Target, a PRD domain-containing protein from Collinsella (possibly a single domain of it): MFSALELKSRCDAAADASEEELAEYEAVSKRYEQLALPHMDDQSDLMFSNHVFCLIRRIGSGEYVDEMPEEFFSEVSRPARDGAYDLLSNLFAAHGEEPNSTEVLMLATHLEVAMQLTK

Starting nanobody, numbered sequentially along the chain: QVQLVESGGGLVQAGDSLRLSCAASGRTFSTAIMGWFRQALGKEREFVAVIHVYVDIIYYTDSVKGRFTISRDNAKNTVYLQMNSLKPEDTAVYYCARTDRLIIRNLRDADEYDYWGQGTQVTVSS

The site was mostly helical, with greasy side chains among polar ones. The nanobody's CDR2 lay against the target's Met47, Met68, Met106, Thr109, His110 and Val113, while CDR3 reached Phe72, Glu75, Val76 and Glu112. All structures and binding outcomes here were computed, and none was measured. Below, replaced residues belong to the binder, and their contact partners to the target.

The first variant combined Ile57Thr, Leu102Tyr and Ile104Val. Ile57 had rested against Met47, His110 and Val113, Leu102 had met Phe72 and Leu105 with a backbone hydrogen bond to Glu75, and Ile104 had grazed Gln116. Together they were predicted to impair binding severely. No reliable placement emerged, so the cause was unclear, and the starting sequence remained the working design.

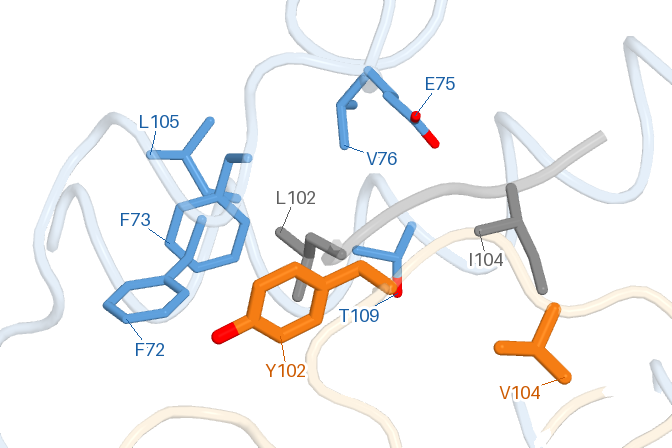
Leu102Tyr and Ile104Val near the target's Phe72, Glu75 and Leu105, with old side chains gray, new ones orange and target residues blue. In every panel, a dashed line is a polar contact in that particular model; a bond that most other predictions lack is treated as absent in the text.

Ser30Gly in CDR1 and Thr99Ser in CDR3 changed residues with no lasting target contact. The pair was expected to help and entered the working design. Gly30 just reached Phe72, Ser99 stayed clear, and contacts shifted elsewhere. Smaller residues may have let the loops settle differently, though the contacts gave no clear explanation.

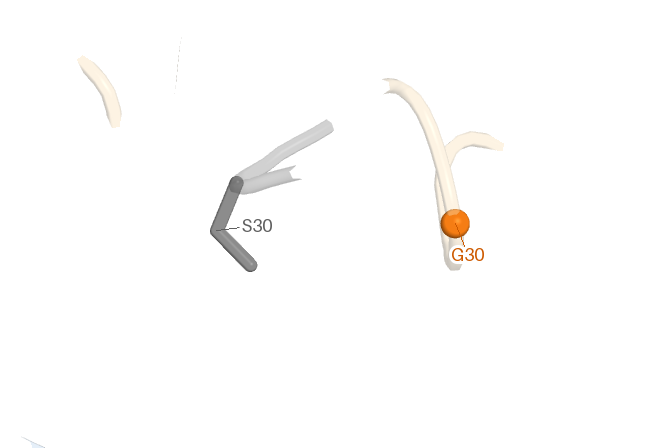
Ser30Gly, with the earlier binder overlaid on the new pose and no target residue close enough to draw.

Val53Leu and Tyr54Arg came next, in CDR2. Val53 had been off the interface, while Tyr54 lay against Met68, Pro69 and Phe72. This variant was superior by the score and was adopted. Leu53 also stayed clear, Arg54 retained only Met68, and the binder's Tyr59 gained a hydrogen bond to Asp41. Arginine may have suited this target loop because its stem can cover methionine while its tip remains free for polar partners.

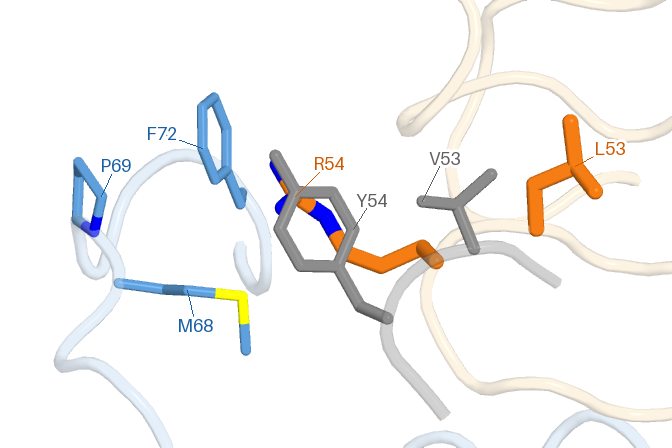
Tyr54Arg and Val53Leu, with the target's Met68, Pro69 and Phe72.

In CDR3, Arg101Thr replaced a residue that brushed Glu75, and Leu107Ile one that leaned on Val113 and Leu117. The replacements were predicted to destabilize the complex and were dropped. Thr101 still brushed Glu75, but Ile107 lost Val113. Branching nearer the backbone may have spoiled that fit, or removing a positive charge beside the glutamate may have mattered.

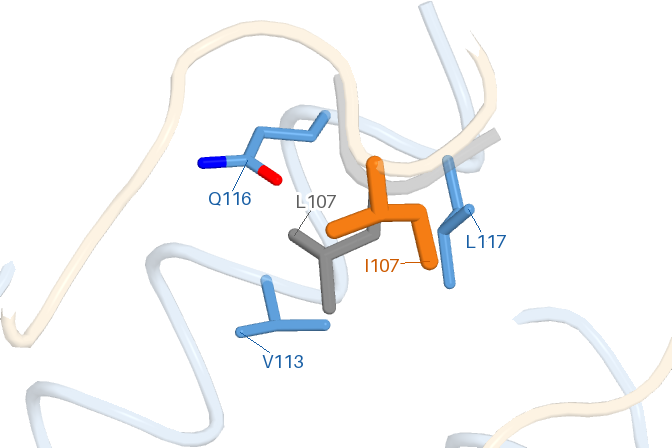
Leu107Ile beside the target's Val113, Gln116 and Leu117.

His52Leu, Ile58Val and Arg105His altered residues with only faint contacts, respectively to Val113, to Gln43 and Met47, and to Gln116. Predicted binding improved, and all three joined the working design. Leu52 settled against Val113 and Val58 against Met47, while the backbones of the binder's His105 and Leu107 hydrogen-bonded to Gln116. Closer nonpolar contact and a better-anchored CDR3 were both plausible reasons.

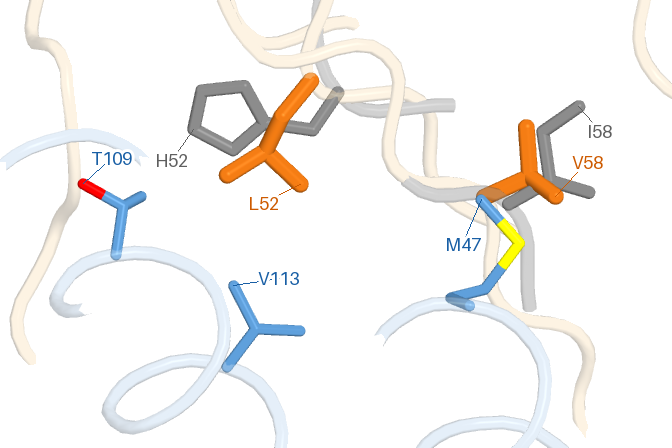
His52Leu and Ile58Val with the target's Met47, Thr109 and Val113.

Leu107Phe was paired with Arg108Lys. Leu107 had touched Val113, Gln116 and Leu117, and Arg108 had rested on Leu117 and hydrogen-bonded to its backbone. The variant was far inferior by the score and was set aside. Phe107 kept only Val113, and Lys108 left the interface. The ring may have been too bulky here, and lysine offers fewer hydrogen-bonding options than arginine.

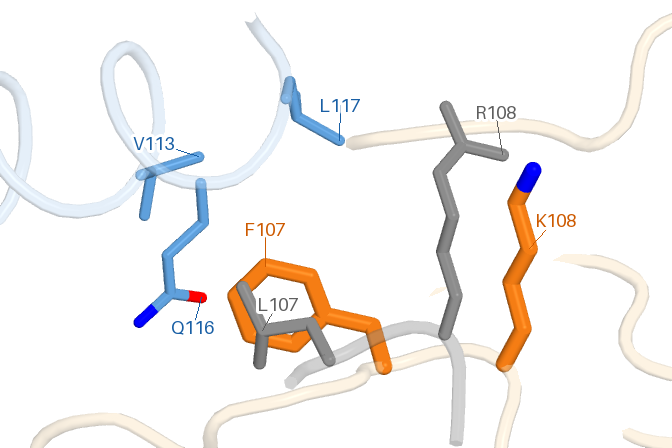
Leu107Phe and Arg108Lys near the target's Val113, Gln116 and Leu117.

Another variant carried Arg54Lys, Asp100Phe and Ile104Arg. Arg54 had lain on Met68 and hydrogen-bonded to the backbone of Glu67, Asp100 had skimmed Phe72, and Ile104's backbone had bonded to Gln116. The set was expected to hurt greatly and was discarded. Phe100 and Arg104 reproduced the old contacts, but Lys54 lost the bond to Glu67. That suggested a role for arginine's guanidinium group, although the size of the drop was not well explained.

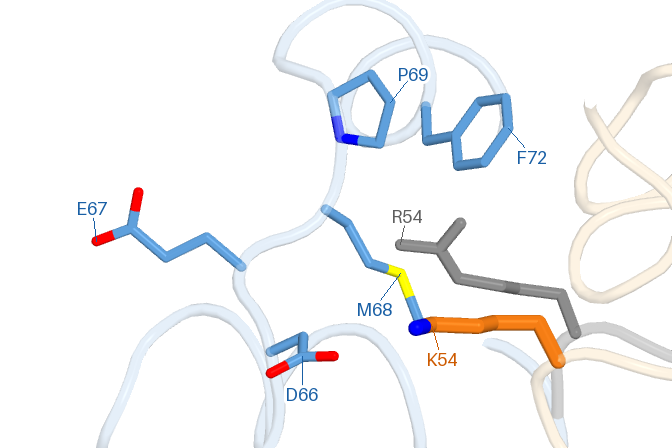
Arg54Lys beside the target's Asp66, Glu67 and Met68.

Asp100His and Leu102Lys followed. Asp100 had only skimmed Phe72, whereas Leu102 nestled among Met68, Phe72, Leu105 and Thr109, its backbone bonded to Glu75. These were predicted to impair binding and were not kept. His100 made no lasting contact, Lys102 merely grazed Glu71 and Phe72, and the binder's residues 104 and 105 lost their bonds to Gln116. A charged side chain probably suited this greasy patch poorly.

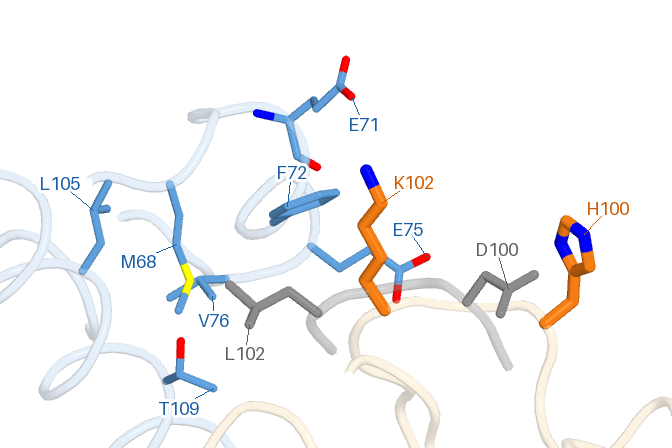
Leu102Lys and Asp100His with the target's Met68, Phe72, Leu105 and Thr109.

Tyr59Arg and Ile103Arg introduced positive charges. Tyr59 had touched Asp41, Gln43 and Leu117, hydrogen-bonding to Asp41 and the Leu117 backbone, while Ile103 sat against Glu75, Val76 and Glu112. The modelled complex was strongly destabilized, so the working design stood. The pose moved, and although Arg59 formed a salt bridge with Asp41 and hydrogen bonds to Gln43 and Ser44, Arg103 held only Glu75. The new polar links apparently could not offset the lost fit.

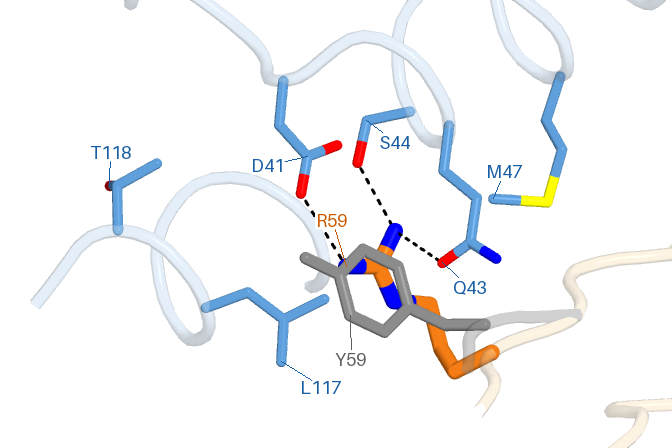
Tyr59Arg near the target's Asp41, Gln43, Ser44 and Leu117.

Arg54Tyr and His105Arg restored two starting residues. Arg54 had contacted Met68 and the Glu67 backbone, and His105's backbone had bonded to Gln116. The reversal was inferior by the score and went no further. Tyr54 lay against the target's Met68 and Met106 without the hydrogen bond, and Arg105 only brushed Gln116. The extra nonpolar contact seemed a poor exchange for those bonds.

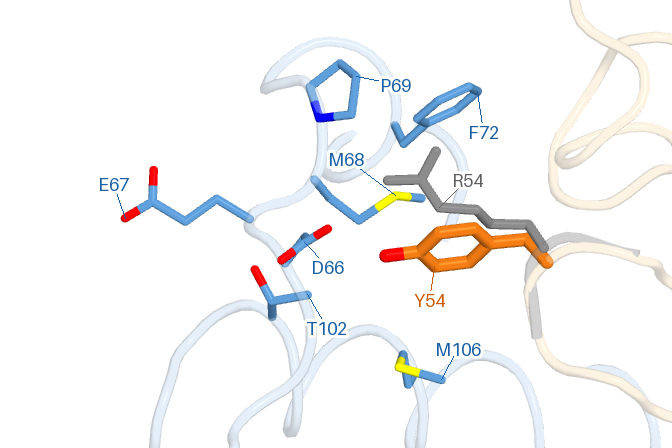
Arg54Tyr with the target's Glu67, Met68 and Met106.

Phe29Asp changed a CDR1 residue away from the interface, and Tyr59Val replaced the ring that met Asp41, Gln43 and Leu117. This pair was predicted to stabilize the complex and was carried forward. Asp29 stayed clear, and Val59 only grazed Val113 and Leu117. Elsewhere, the binder's Thr31 gained Phe72, Ile57 gained Met47 and Ile103 gained Thr109, though Leu52 lost Val113. The smaller residue at 59 may have let the central contacts tighten, but neither replacement was tested alone.

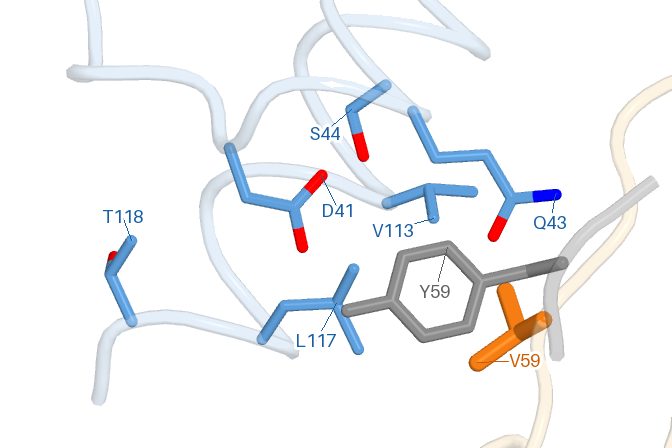
Tyr59Val near the target's Asp41, Gln43, Val113 and Leu117.

Arg54Tyr was then combined with Asn106Gly. Arg54, still on Met68, now bonded to the backbone of Asp66, and Asn106 lightly touched Gln116. The combination was expected to hurt and was left out. Tyr54 again traded its hydrogen bond for contact with the target's Met106. Gly106 gained a backbone bond to Gln116 as the binder's His105 lost its own, making position 54 the likelier cause.

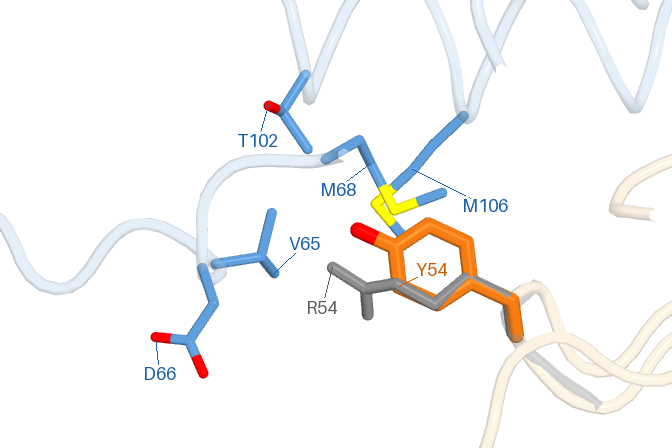
Arg54Tyr beside the target's Asp66, Met68 and Met106.

Arg54Tyr and His105Arg were also tried on this newer working design, where Arg54 contacted Asp66 and Met68 and His105 bonded to Gln116. They were predicted to impair binding and were rejected. Arg105 preserved the backbone bond this time, while Tyr54 touched only Met68, again pointing toward the value of arginine's hydrogen bond.

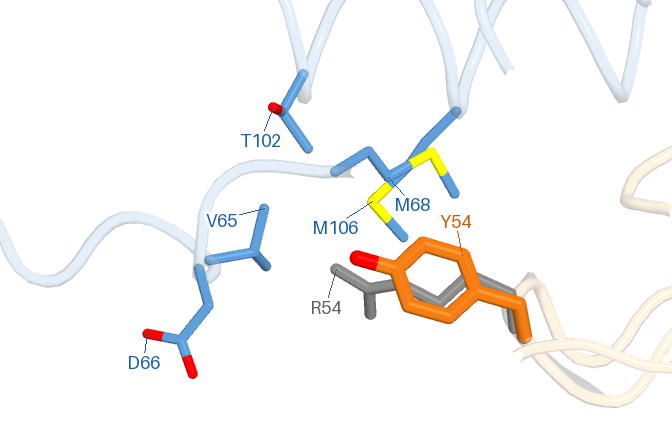
Arg54Tyr with the target's Val65, Asp66 and Met68.

Asp56Trp and Ile103Arg enlarged a residue that grazed Met47 and one that lay among Glu75, Val76, Thr109 and Glu112. The result was inferior by the score and was not retained. In a shifted pose, Trp56 reached the target's His51, Val65 and Met106, but Arg103 only skimmed Glu75. Despite the flanking glutamates, position 103 seemed to need compact nonpolar shape more than charge.

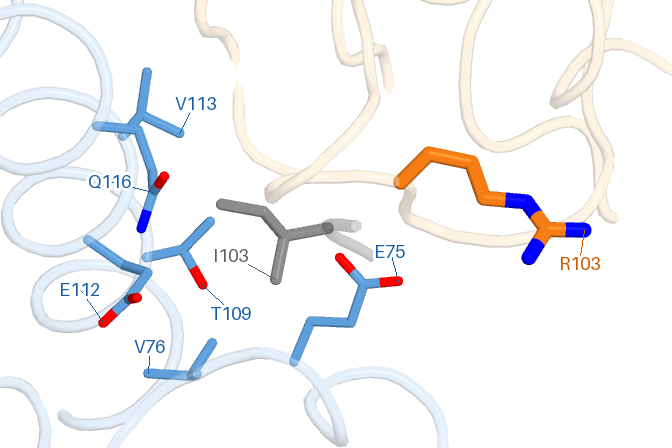
Ile103Arg among the target's Glu75, Val76, Thr109 and Glu112.

Ile57Thr and Leu107His made two nonpolar residues polar. Ile57 had touched Met47, Thr109, His110 and Val113, and Leu107 had touched Val113 with a backbone bond to Gln116. Predicted binding was essentially unchanged, and the working design stayed. The binder moved, placing Thr57 against the target's Asn50 and His51, and His107 against Met47. A different set of contacts apparently compensated for those lost.

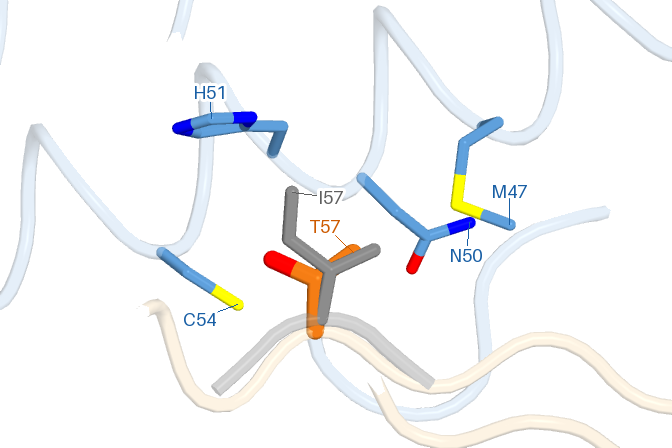
Ile57Thr near the target's Met47, Asn50 and His51, with the earlier binder overlaid on the new pose.

Val55Trp, Leu102Met and Ile103Tyr were made together. Val55 had met the target's Met106 and Thr109, Leu102 had occupied the patch around Phe72, and Ile103 the one around Val76. They were predicted to destabilize the complex and were dropped. Trp55 spread over Met68, Phe72 and Phe73 and hydrogen-bonded to Thr109, but Met102 kept only Phe72, and Tyr103 only Glu75. The tryptophan may have competed with CDR3 for the same surface.

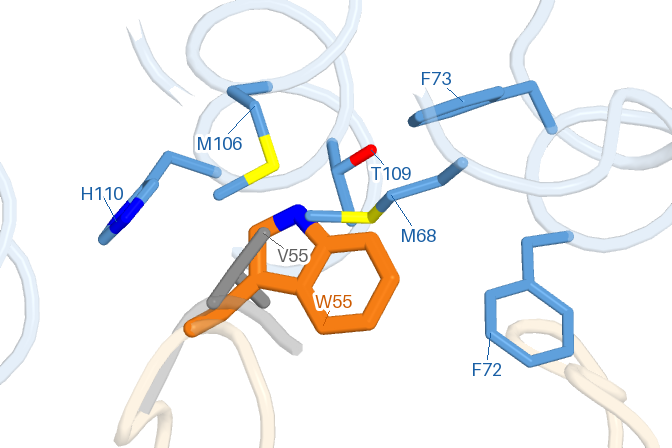
Val55Trp with the target's Met68, Phe72, Phe73, Met106 and Thr109.

Arg54Tyr and Ile103Val replaced the arginine at Asp66 and Met68 and the isoleucine spanning Glu75, Val76, Thr109 and Glu112. The changes were expected to hurt, and neither was adopted. Tyr54 touched the target's Met68 and Met106 without bonding to Asp66, and Val103 lost Thr109. Valine was probably slightly too short, though the tyrosine could also have accounted for the decline.

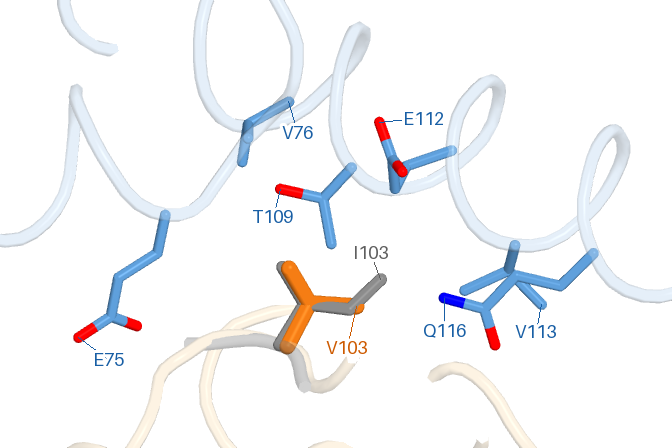
Ile103Val among the target's Glu75, Val76, Thr109 and Glu112.

Val55Gly, Ile57Phe and Arg101Glu altered residues that had rested, respectively, on the target's Met106 and Thr109, on the patch between Met47 and Val113, and on Glu75. Modelled binding was severely impaired, and the variant was discarded. It could not be placed with confidence. Lost contact at 55, crowding at 57 and repulsion between the binder's Glu101 and the target's Glu75 were all possible causes.

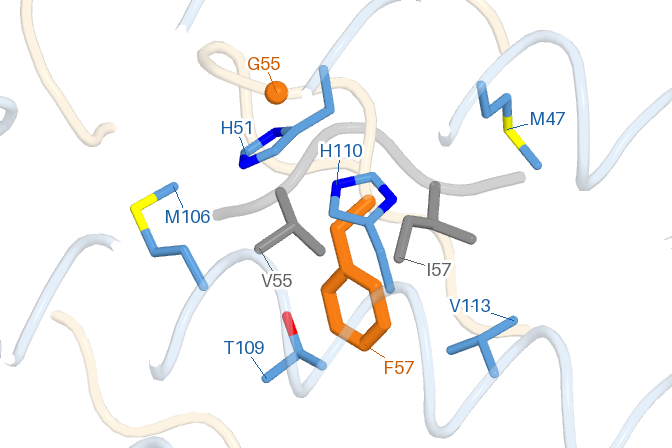
Ile57Phe and Val55Gly near the target's Met47, Met106, Thr109 and Val113.

The best design overall carried Phe29Asp, Ser30Gly, His52Leu, Val53Leu, Tyr54Arg, Ile58Val, Tyr59Val, Thr99Ser and Arg105His. It was far superior to the start by the score, with a confidently predicted interface.

Final sequence: QVQLVESGGGLVQAGDSLRLSCAASGRTDGTAIMGWFRQALGKEREFVAVILLRVDIVVYTDSVKGRFTISRDNAKNTVYLQMNSLKPEDTAVYYCARSDRLIIHNLRDADEYDYWGQGTQVTVSS

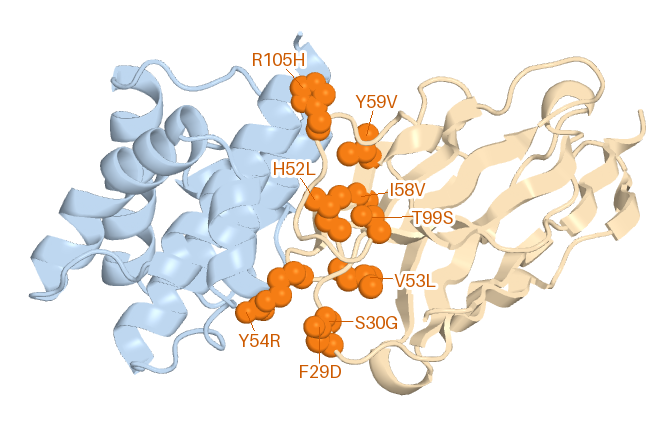
The whole final complex, with the target pale blue, the binder pale orange and side chains differing from the start as orange spheres.

The predictions favored medium-sized aliphatic side chains at the center of this interface. In CDR3, these were Leu102 against the target's Met68, Phe72, Leu105 and Thr109, Ile103 by Val76, and Leu107 on Val113. In CDR2, Val55, Ile57 and Val58 covered the target's surface from Met106 across to Met47, with a small valine accepted at binder position 59. Around this center, the favored polar contacts ran from the binder's Arg54 to the target's Asp66 backbone, from Arg108 to the Gln116 backbone, and from the CDR3 backbone to Gln116 and Glu75, with Arg101 also lying beside Glu75.

Since replacements always came in groups, the cautions were inferences. The predictions disfavored charged or aromatic residues at binder positions 102 and 103, tyrosine or lysine at 54, and lysine at 108. Added tryptophan contacts or a new salt bridge did not pay off when CDR3 lost its fit.